User: How can an antibody grip a surface that mixes charged side chains, exposed backbone and hydrophobic patches? The target is a glycosyltransferase 2-like domain-containing protein from Acinetobacter baumannii.

Target: MFSVLSSIYHKEQPEHFNTCMESIWDNQTLKPTEIVLIEDGPLTPELDQVIAQWQKKLGNVLRVTKLEKNVGTGKAKNIGLQECNYDIVSIVDTDDIYVPERFENRLNFYNKILKFLLLEDKFLNLLRILEIR

Starting Fv: VH: EVQLVESGGGLVQPGGSLRLSCAASGFTDSGRNSHWVRQAPGKGLEWVASIRPRLGVSSYADSVKGRFTISADTSKNTAYLQMNSLRAEDTAVYYCARKLDPEDAPLDQLRAFAYWGQGTLVTVSS VL: DIQMTQSPSSLSASVGDRVTITCRASQSINNYLAWYQQKPGKAPKLLIYSASNLLSGVPSRFSGSRSGTDFTLTISSLQPEDFATYYCQQDTIVPRTFGQGTKVEIK

Here is the predicted structure of the unmutated complex.
């Protein structure tokens, strides 16, 4: 089980966001358990509409958290880490397109590292969030 | 049986310090988020601070930023609230709270505070 | 911060009455609203999440609904154990905020 975390602000293009969402959901061989989207300040009406369409499609999988003002992608993603329900977090940018096997391959690699570290016991505290692009 | 127990409350002078503890039991995951919510006498509820120990992130209400520090000891399944430079308006019952674990609940139940301790009273008075 | 305004601030009712409490958000919060019950000297207790979903173990006489930014908690037939203060809380805008509470008293 894993979270996808992203942030979006008012200058994002609705078409880029839509294409990114298709690439991280519809096209993935392994679907995320949840997608956490941080609205980094007020958005345009066009972005609000595209986000609402994805919320209708994904239901509780798409979890939106709003910030009252823009704080920047780094701070927005740090706030978003607290909103994720799972410790395995894949951070994505809304202007990127992701290959269909991205989450399956990245999670398989992460689970191999976790299984190895648990067998060694002395590396348990190395398992923190991995930023995967 | 899941349980949250706060301790460390008491009477303190303005400008003083206290350290609150929240001991959790019956939870299988000691690295989950912990939250502090306070209630001034006769008043409503106010979120104070949150920590996600495993990911190393914390957040604070503006009213306590710079004065309070939230921390956790995951080996003891215990969260702490260090309160410095206390003011009269910090007088309240302090509750610790937690959400449901992802393993124990559907995704849509995980946003609200399902577990609360009984609270510990902090009185800041001359 | 987003304002969550509850009404009424208090009400008096008899056992068996239908009780309605409202909570208005100052901004859109979708359906991301929870309702809590608090009895004197006790911690809050979660009743409803996501505006309308009852937590397991909560009596079916409790229900929640949403119309735009207006949210309603209804107790269809008030019982003696329901005399308490009720709080709404939004859980989508940072920082999370509570309503000021509605005290339900016995008439």
């Amino acid at each position: 089980m894993f979270s996808v975390l992203s942030s979006i602000y008012h200058k994002e293009q609705p078409e880029h966001f839509n294409t990114c969402m298709e690439s991280i959901w519809d096209n993935q061989t392994l679907k995320p358990t949840e997608i956490v989207l941080i609205e980094d300040g007020p958005l345009t009406p066009e972005l609000d509409q595209v986000i609402a369409q994805w919320q209708k499609k994904l239901g509780n999988v798409l979890r939106v958290t709003k910030l009252e003002k823009n704080v920047g992608t780094g701070k927005a993603k740090n706030i978003g880490l607290q909103e994720c329900n799972y410790d395995i977090v894949s951070i994505v940018d809304t202007d990127d397109i992701y290959v269909p096997e991205r989450f399956e391959n990245r999670l398989n690699f992460y689970n191999k590292i976790l299984k190895f570290l648990l067998l060694e016991d002395k590396f348990l505290n190395l398992l923190r969030i991995l930023e995967i692009r | 049986e899941v349980q949250l127990v706060e301790s460390g409350g008491g009477l303190v002078q303005p400008g003083g310090s206290l350290r609150l503890s929240c001991a959790a039991s019956g939870f299988t995951d000691s690295g989950r988020n912990s939250h502090w919510v306070r209630q001034a006498p006769g008043k409503g509820l106010e979120w104070v601070a949150s920590i996600r120990p495993r990911l190393g992130v914390s957040s604070y209400a503006d009213s306590v930023k710079g004065r309070f520090t939230i921390s956790a000891d995951t080996s003891k399944n215990t969260a702490y609230l260090q309160m410095n430079s206390l003011r009269a308006e910090d007088t309240a019952v302090y509750y610790c709270a937690r959400k449901l674990d992802p393993e124990d609940a559907p995704l849509d139940q995980l946003r609200a505070f399902a577990y609360w301790g009984q609270g510990t009273l902090v009185t800041v008075s001359s | 911060d987003i304002q969550m305004t509850q009404s009424p601030s208090s009400l008096s009712a008899s056992v068996g009455d239908r009780v309605t409490i409202t909570c208005r958000a100052s901004q859109s919060i979708n359906n991301y609203l929870a309702w809590y019950q608090q009895k004197p000297g006790k911690a809050p207790k979660l009743l409803i999440y996501s505006a309308s979903n009852l937590l397991s173990g909560v009596p079916s006489r409790f229900s929640g609904s949403r119309s735009g930014t207006d949210f309603t908690l209804t107790i269809s037939s008030l019982q003696p154990e329901d005399f308490a203060t009720y709080y709404c809380q939004q859980d989508t805008i940072v920082p999370r905020t509570f309503g000021q509470g509605t005290k339900v008293e016995i008439k």

Model: It has to replace the water around polar groups with new partners while fitting the nonpolar surface. Every structure and outcome here is a model's prediction, not a measurement. Numbering is sequential along each chain; H: and L: mark the antibody's heavy and light chains, and unprefixed residues are the target's. Each round is compared with the parent, the best design so far.

User: How does H:Leu107Pro alter recognition?

Model: Predicted recognition worsens. In CDR-H3, leucine packs against Asn60 and Tyr86, whereas proline only grazes Asn60, Arg63 and Asn85. Its ring probably lacks the reach.

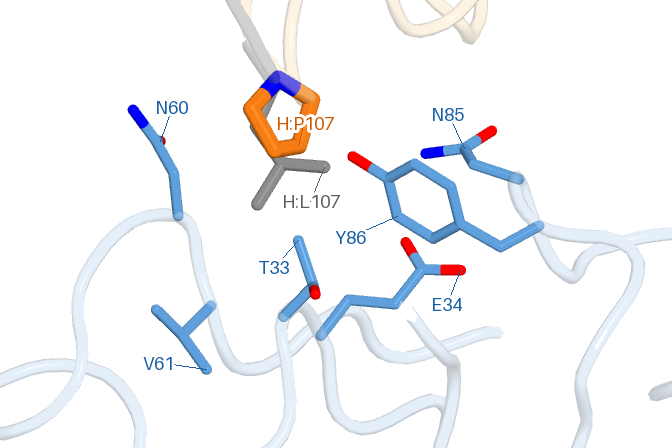
H:Leu107Pro near Asn60 and Tyr86, with the old side chain gray, the new one orange and target residues blue. Throughout, dashed lines are the polar contacts of just the one model drawn; a bond that most other predictions lack is treated as absent in the text.

User: Should H:Leu55Asp with L:Arg96Asn strengthen or weaken binding?

Model: The pair is predicted to weaken it greatly, leaving no reliable pose. In the parent, H:Leu55 covers Leu81 and L:Arg96 forms a salt bridge with Glu83. Putting charge against a hydrophobe and removing an ion pair could both be costly.

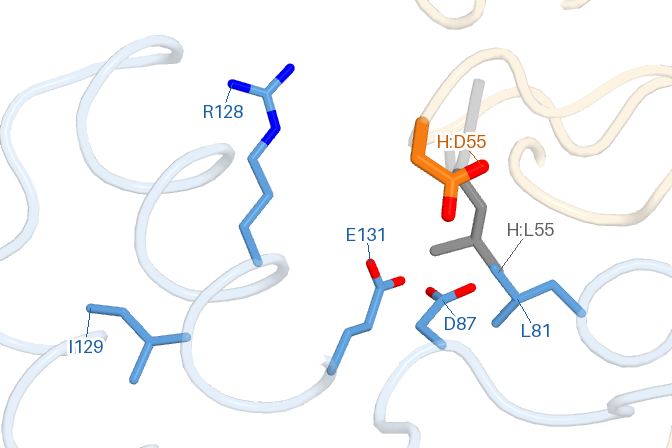
H:Leu55Asp near Leu81 and Asp87.

User: True or false: H:Leu55Phe changes binding very little.

Model: False; predicted binding improves, and this becomes the parent. The CDR-H2 ring keeps the Leu81 contact and reaches Asp87, Val89 and Ile129, suggesting that this largely hydrophobic patch rewards broader coverage.

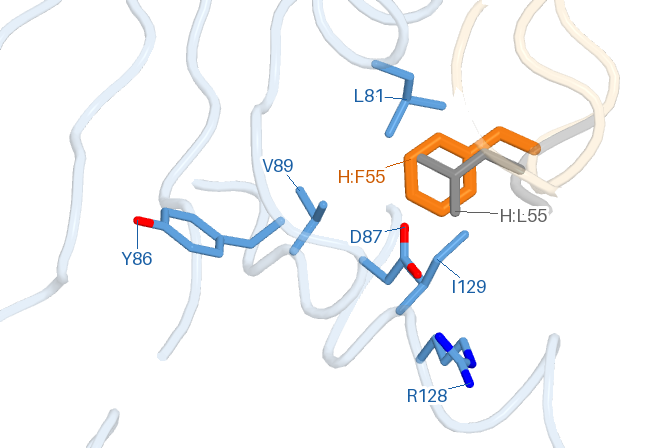
H:Leu55Phe among Leu81, Asp87, Val89 and Ile129.

User: Does H:Ser58His confer improved recognition?

Model: No; predicted recognition is essentially unaffected, so the parent stays. Either CDR-H2 side chain only brushes Gln82, which probably leaves histidine little to do.

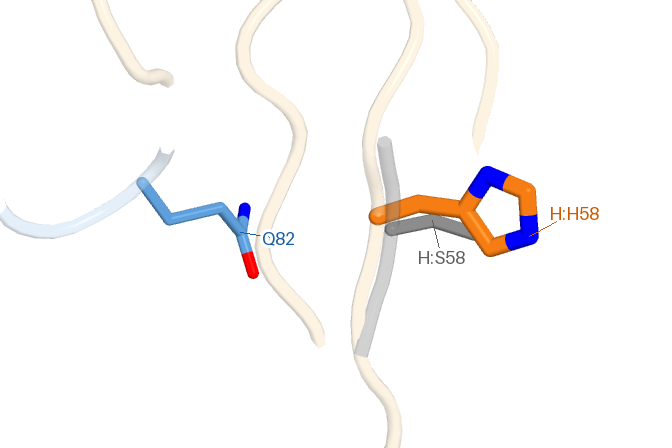
H:Ser58His beside Gln82.

User: Would you expect H:Ser59Tyr to destabilise the complex?

Model: Yes, it is likely destabilised. Tyrosine packs against Ile79 but gives up serine's hydrogen bond to Gln82. A small polar group seems to suit this spot better.

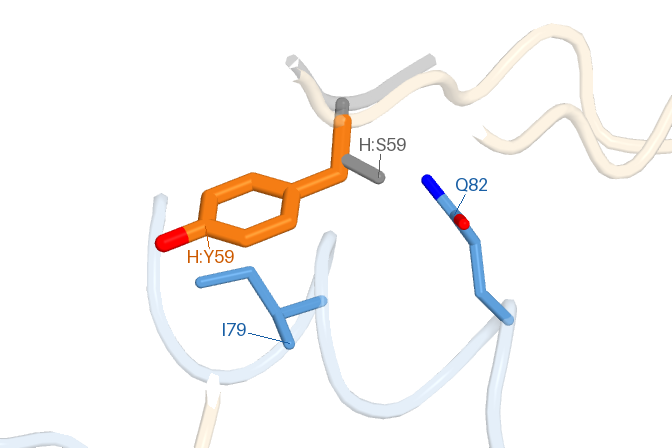
H:Ser59Tyr near Ile79 and Gln82.

User: How do H:Ser50Leu and H:Arg52Trp together alter recognition?

Model: Predicted recognition worsens sharply, with no trustworthy pose. In the parent's CDR-H2, H:Ser50 has a backbone-mediated hydrogen bond with Gln82, while H:Arg52 bonds to the Leu81 and Cys84 backbone and pairs with Asp87. Bulky, uncharged replacements probably cannot sustain that network, though their effects are not separated.

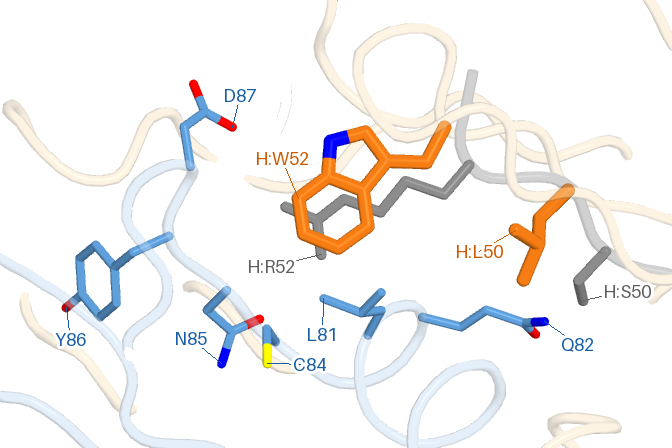
H:Ser50Leu and H:Arg52Trp near Leu81, Gln82, Cys84 and Asp87.

User: Is H:Arg32Lys with H:Leu107Tyr predicted to strengthen or weaken binding?

Model: To weaken it. Lysine in CDR-H1 keeps the hydrogen bond to the Asn85 backbone and adds a salt bridge with Asp87. Tyrosine trades Tyr86 for Glu34, Asn60 and Val61, while H:Arg54 loses Asn125 and Arg128. The losses may outweigh the gains.

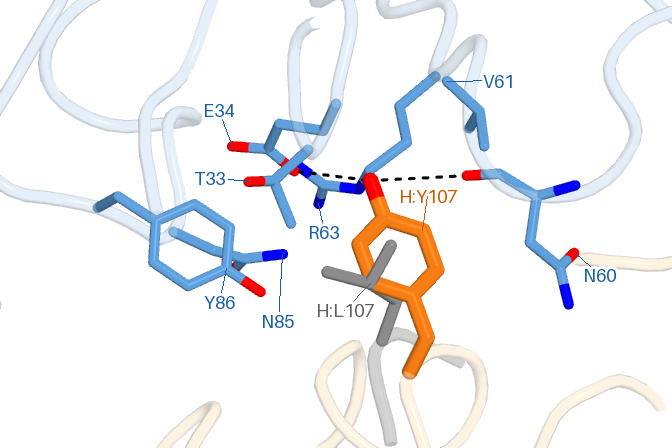
H:Leu107Tyr near Glu34, Asn60, Val61 and Tyr86.

User: True or false: H:Leu107Phe with H:Arg111Lys changes binding very little.

Model: False; predicted binding deteriorates. Phenylalanine keeps Tyr86 and adds Asn60 and Val61, and lysine packs against Arg63, where arginine already sits near that like charge. These contacts do not explain the decline.

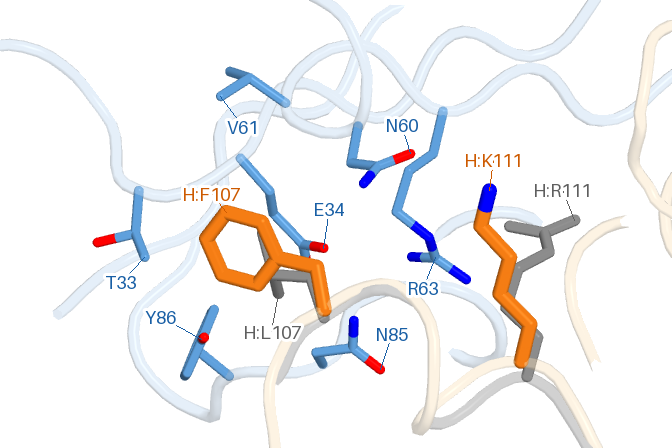
H:Leu107Phe and H:Arg111Lys near Asn60, Val61, Arg63 and Tyr86.

User: Does H:Arg52Gln confer improved recognition?

Model: No, predicted recognition worsens. Glutamine still lies against Gln82 but loses the Asp87 salt bridge and the bonds to the Leu81 and Cys84 backbone. This single mutation suggests that arginine's long, charged hydrogen-bond donor matters in its own right.

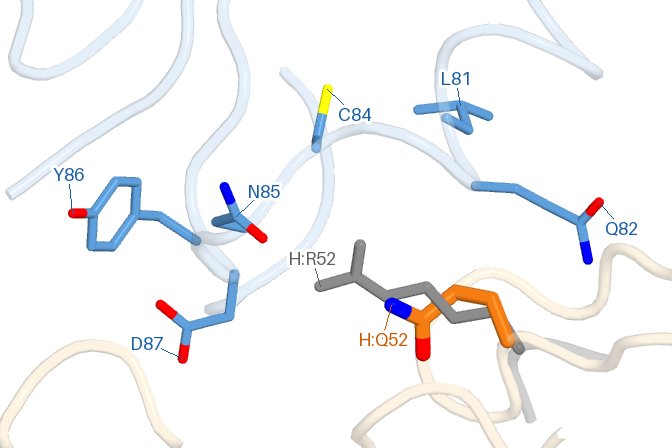
H:Arg52Gln near Leu81, Gln82, Cys84 and Asp87.

User: Would you expect H:Asn33Gln with L:Thr92Ser to destabilise the complex?

Model: No, it is likely stabilised, and both enter the parent. The longer CDR-H1 amide bonds to the side chain of Gln82 as well as its backbone. Serine in CDR-L3 keeps the backbone pairing with Lys66 but drops the bond to the Val64 backbone, which L:Tyr32 takes up. H:Arg111 also gains a salt bridge with Glu83. Either mutation could be responsible.

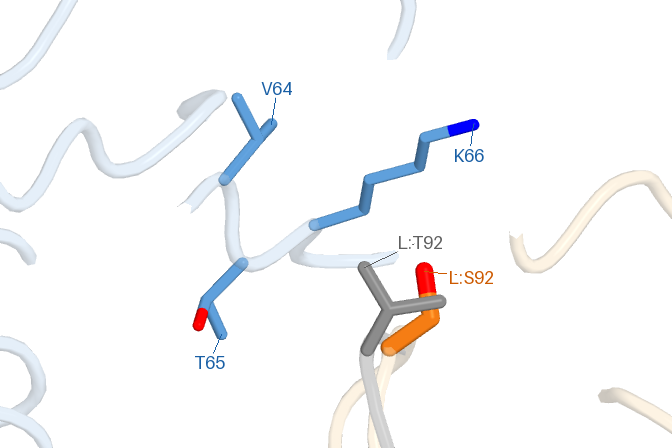
L:Thr92Ser beside Val64, Thr65 and Lys66.

User: How do H:Ser59Arg and L:Tyr32Asn alter recognition?

Model: Predicted recognition becomes far worse. Arginine packs against Ile79 and Gln82 without serine's hydrogen bond. Asparagine in CDR-L1 seems too short to reproduce tyrosine's packing and backbone bond at Val64. The salt bridge from H:Arg111 to Glu83 also disappears.

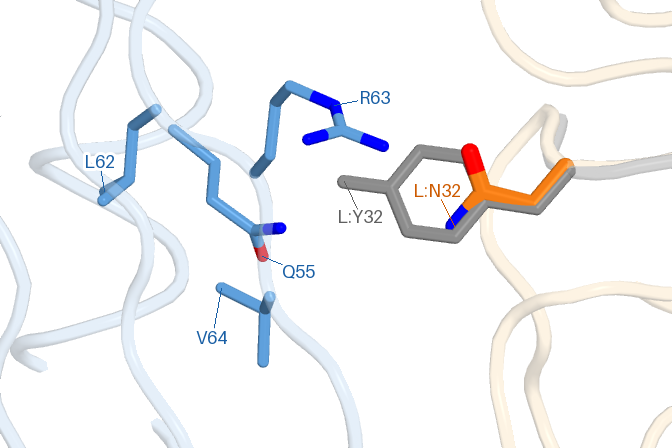
L:Tyr32Asn near Gln55, Arg63 and Val64.

User: Should H:Gln33Asn with H:Pro102Ile strengthen or weaken binding?

Model: They are predicted to weaken it. Reverting to asparagine loses the bond to the Gln82 side chain, and isoleucine makes no lasting contact where proline rests on Tyr86. Proline may also help shape CDR-H3, since H:Arg111 loses Glu83, but neither mutation is isolated.

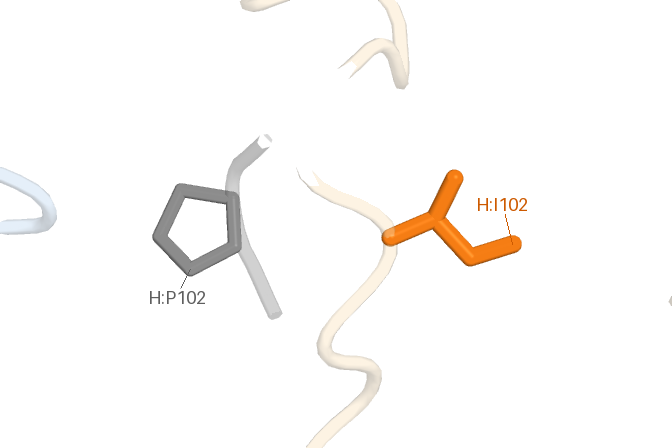
H:Pro102Ile, with the old binder overlaid on the new pose and no target residue close enough to draw.

User: True or false: H:Ser58Thr with L:Ser92Asn changes binding very little.

Model: False; predicted binding deteriorates greatly. Threonine, like serine, hardly meets Gln82. Asparagine keeps the backbone pairing with Lys66, packs against that residue and bonds to the Val64 backbone. Nothing in these contacts accounts for the drop.

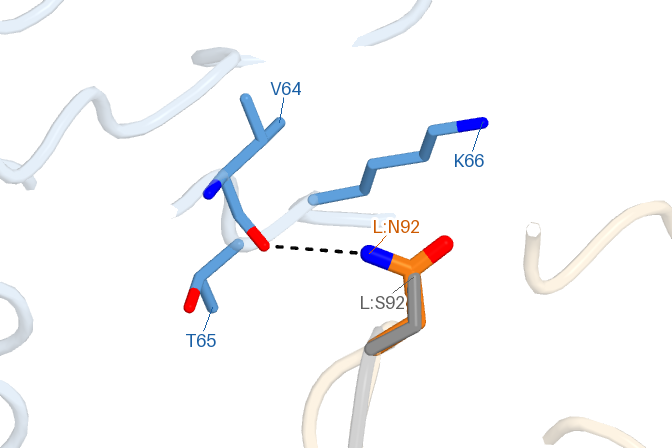
L:Ser92Asn beside Val64, Thr65 and Lys66.

User: Do H:Val57Leu and H:Ser58Thr confer improved recognition?

Model: Yes, predicted recognition improves, and both join the parent. Leucine gives up a backbone hydrogen bond with Gln82 but packs along Asn78, Leu81 and Gln82 on the helix, while H:Arg111 gains a salt bridge with Glu34. Threonine stays peripheral, so leucine is the likelier contributor, though it is not tried alone. Threonine's tolerance here also casts suspicion on L:Asn92 in the previous round.

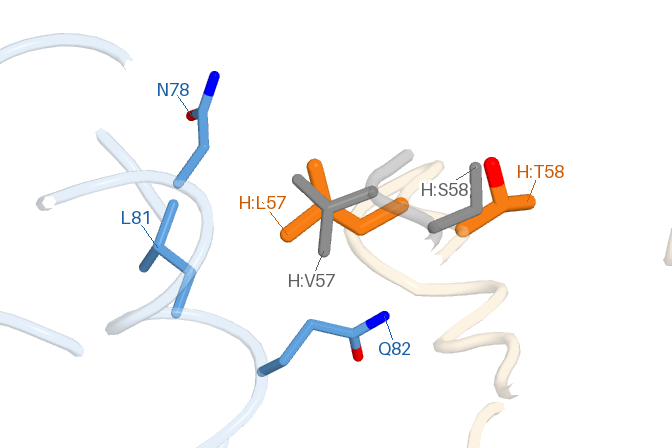
H:Val57Leu and H:Ser58Thr against Asn78, Leu81 and Gln82.

User: Would you expect H:Asp108Ser with H:Arg111Asn to destabilise the complex?

Model: Yes, it is likely to be severely destabilised. Serine loses most of aspartate's contact with Asn60. Asparagine hydrogen-bonds to Arg63 but forfeits the salt bridges with Glu34 and Glu83. Those ion pairs plausibly outweigh arginine's repulsion from Arg63, although both mutations may contribute.

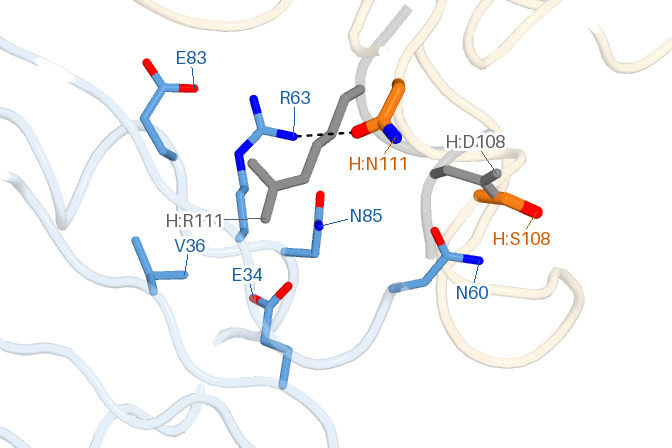
H:Asp108Ser and H:Arg111Asn near Glu34, Asn60, Arg63 and Glu83.

User: Which design is best overall?

Model: The one carrying H:Asn33Gln, H:Leu55Phe, H:Val57Leu, H:Ser58Thr and L:Thr92Ser. It is predicted to bind far better than the starting Fv, with a confidently modelled interface.

Final Fv: VH: EVQLVESGGGLVQPGGSLRLSCAASGFTDSGRQSHWVRQAPGKGLEWVASIRPRFGLTSYADSVKGRFTISADTSKNTAYLQMNSLRAEDTAVYYCARKLDPEDAPLDQLRAFAYWGQGTLVTVSS VL: DIQMTQSPSSLSASVGDRVTITCRASQSINNYLAWYQQKPGKAPKLLIYSASNLLSGVPSRFSGSRSGTDFTLTISSLQPEDFATYYCQQDSIVPRTFGQGTKVEIK

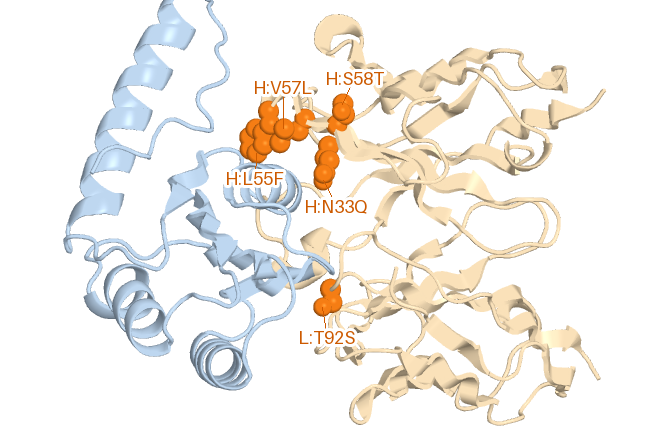
The final complex, with the target pale blue, the binder pale orange and side chains that differ from the start as orange spheres.

User: What does this target want from a binder?

Model: The predictions favor hydrophobic cover around Leu81, from an aromatic ring at H:55 and probably leucine at H:57. Beside that patch, they favor polar partners for Gln82, namely H:Gln33 and the small H:Ser59. The acidic residues suit arginines: H:Arg52 for Asp87 and the nearby backbone, H:Arg111 for Glu34 and Glu83, and L:Arg96 for Glu83. H:Pro102 and H:Leu107 cover Tyr86. On the target's strand, L:Tyr32 reaches Val64, while L:Ser92 and L:Val94 pair with the Lys66 backbone.

The predictions argue against removing those arginines, enlarging H:59 or putting proline at H:107. More tentatively, because these come in paired mutations, they disfavor an acid at H:55, aromatics at H:107 and asparagine at L:32 or L:92. Extra contacts alone do not ensure better predicted binding.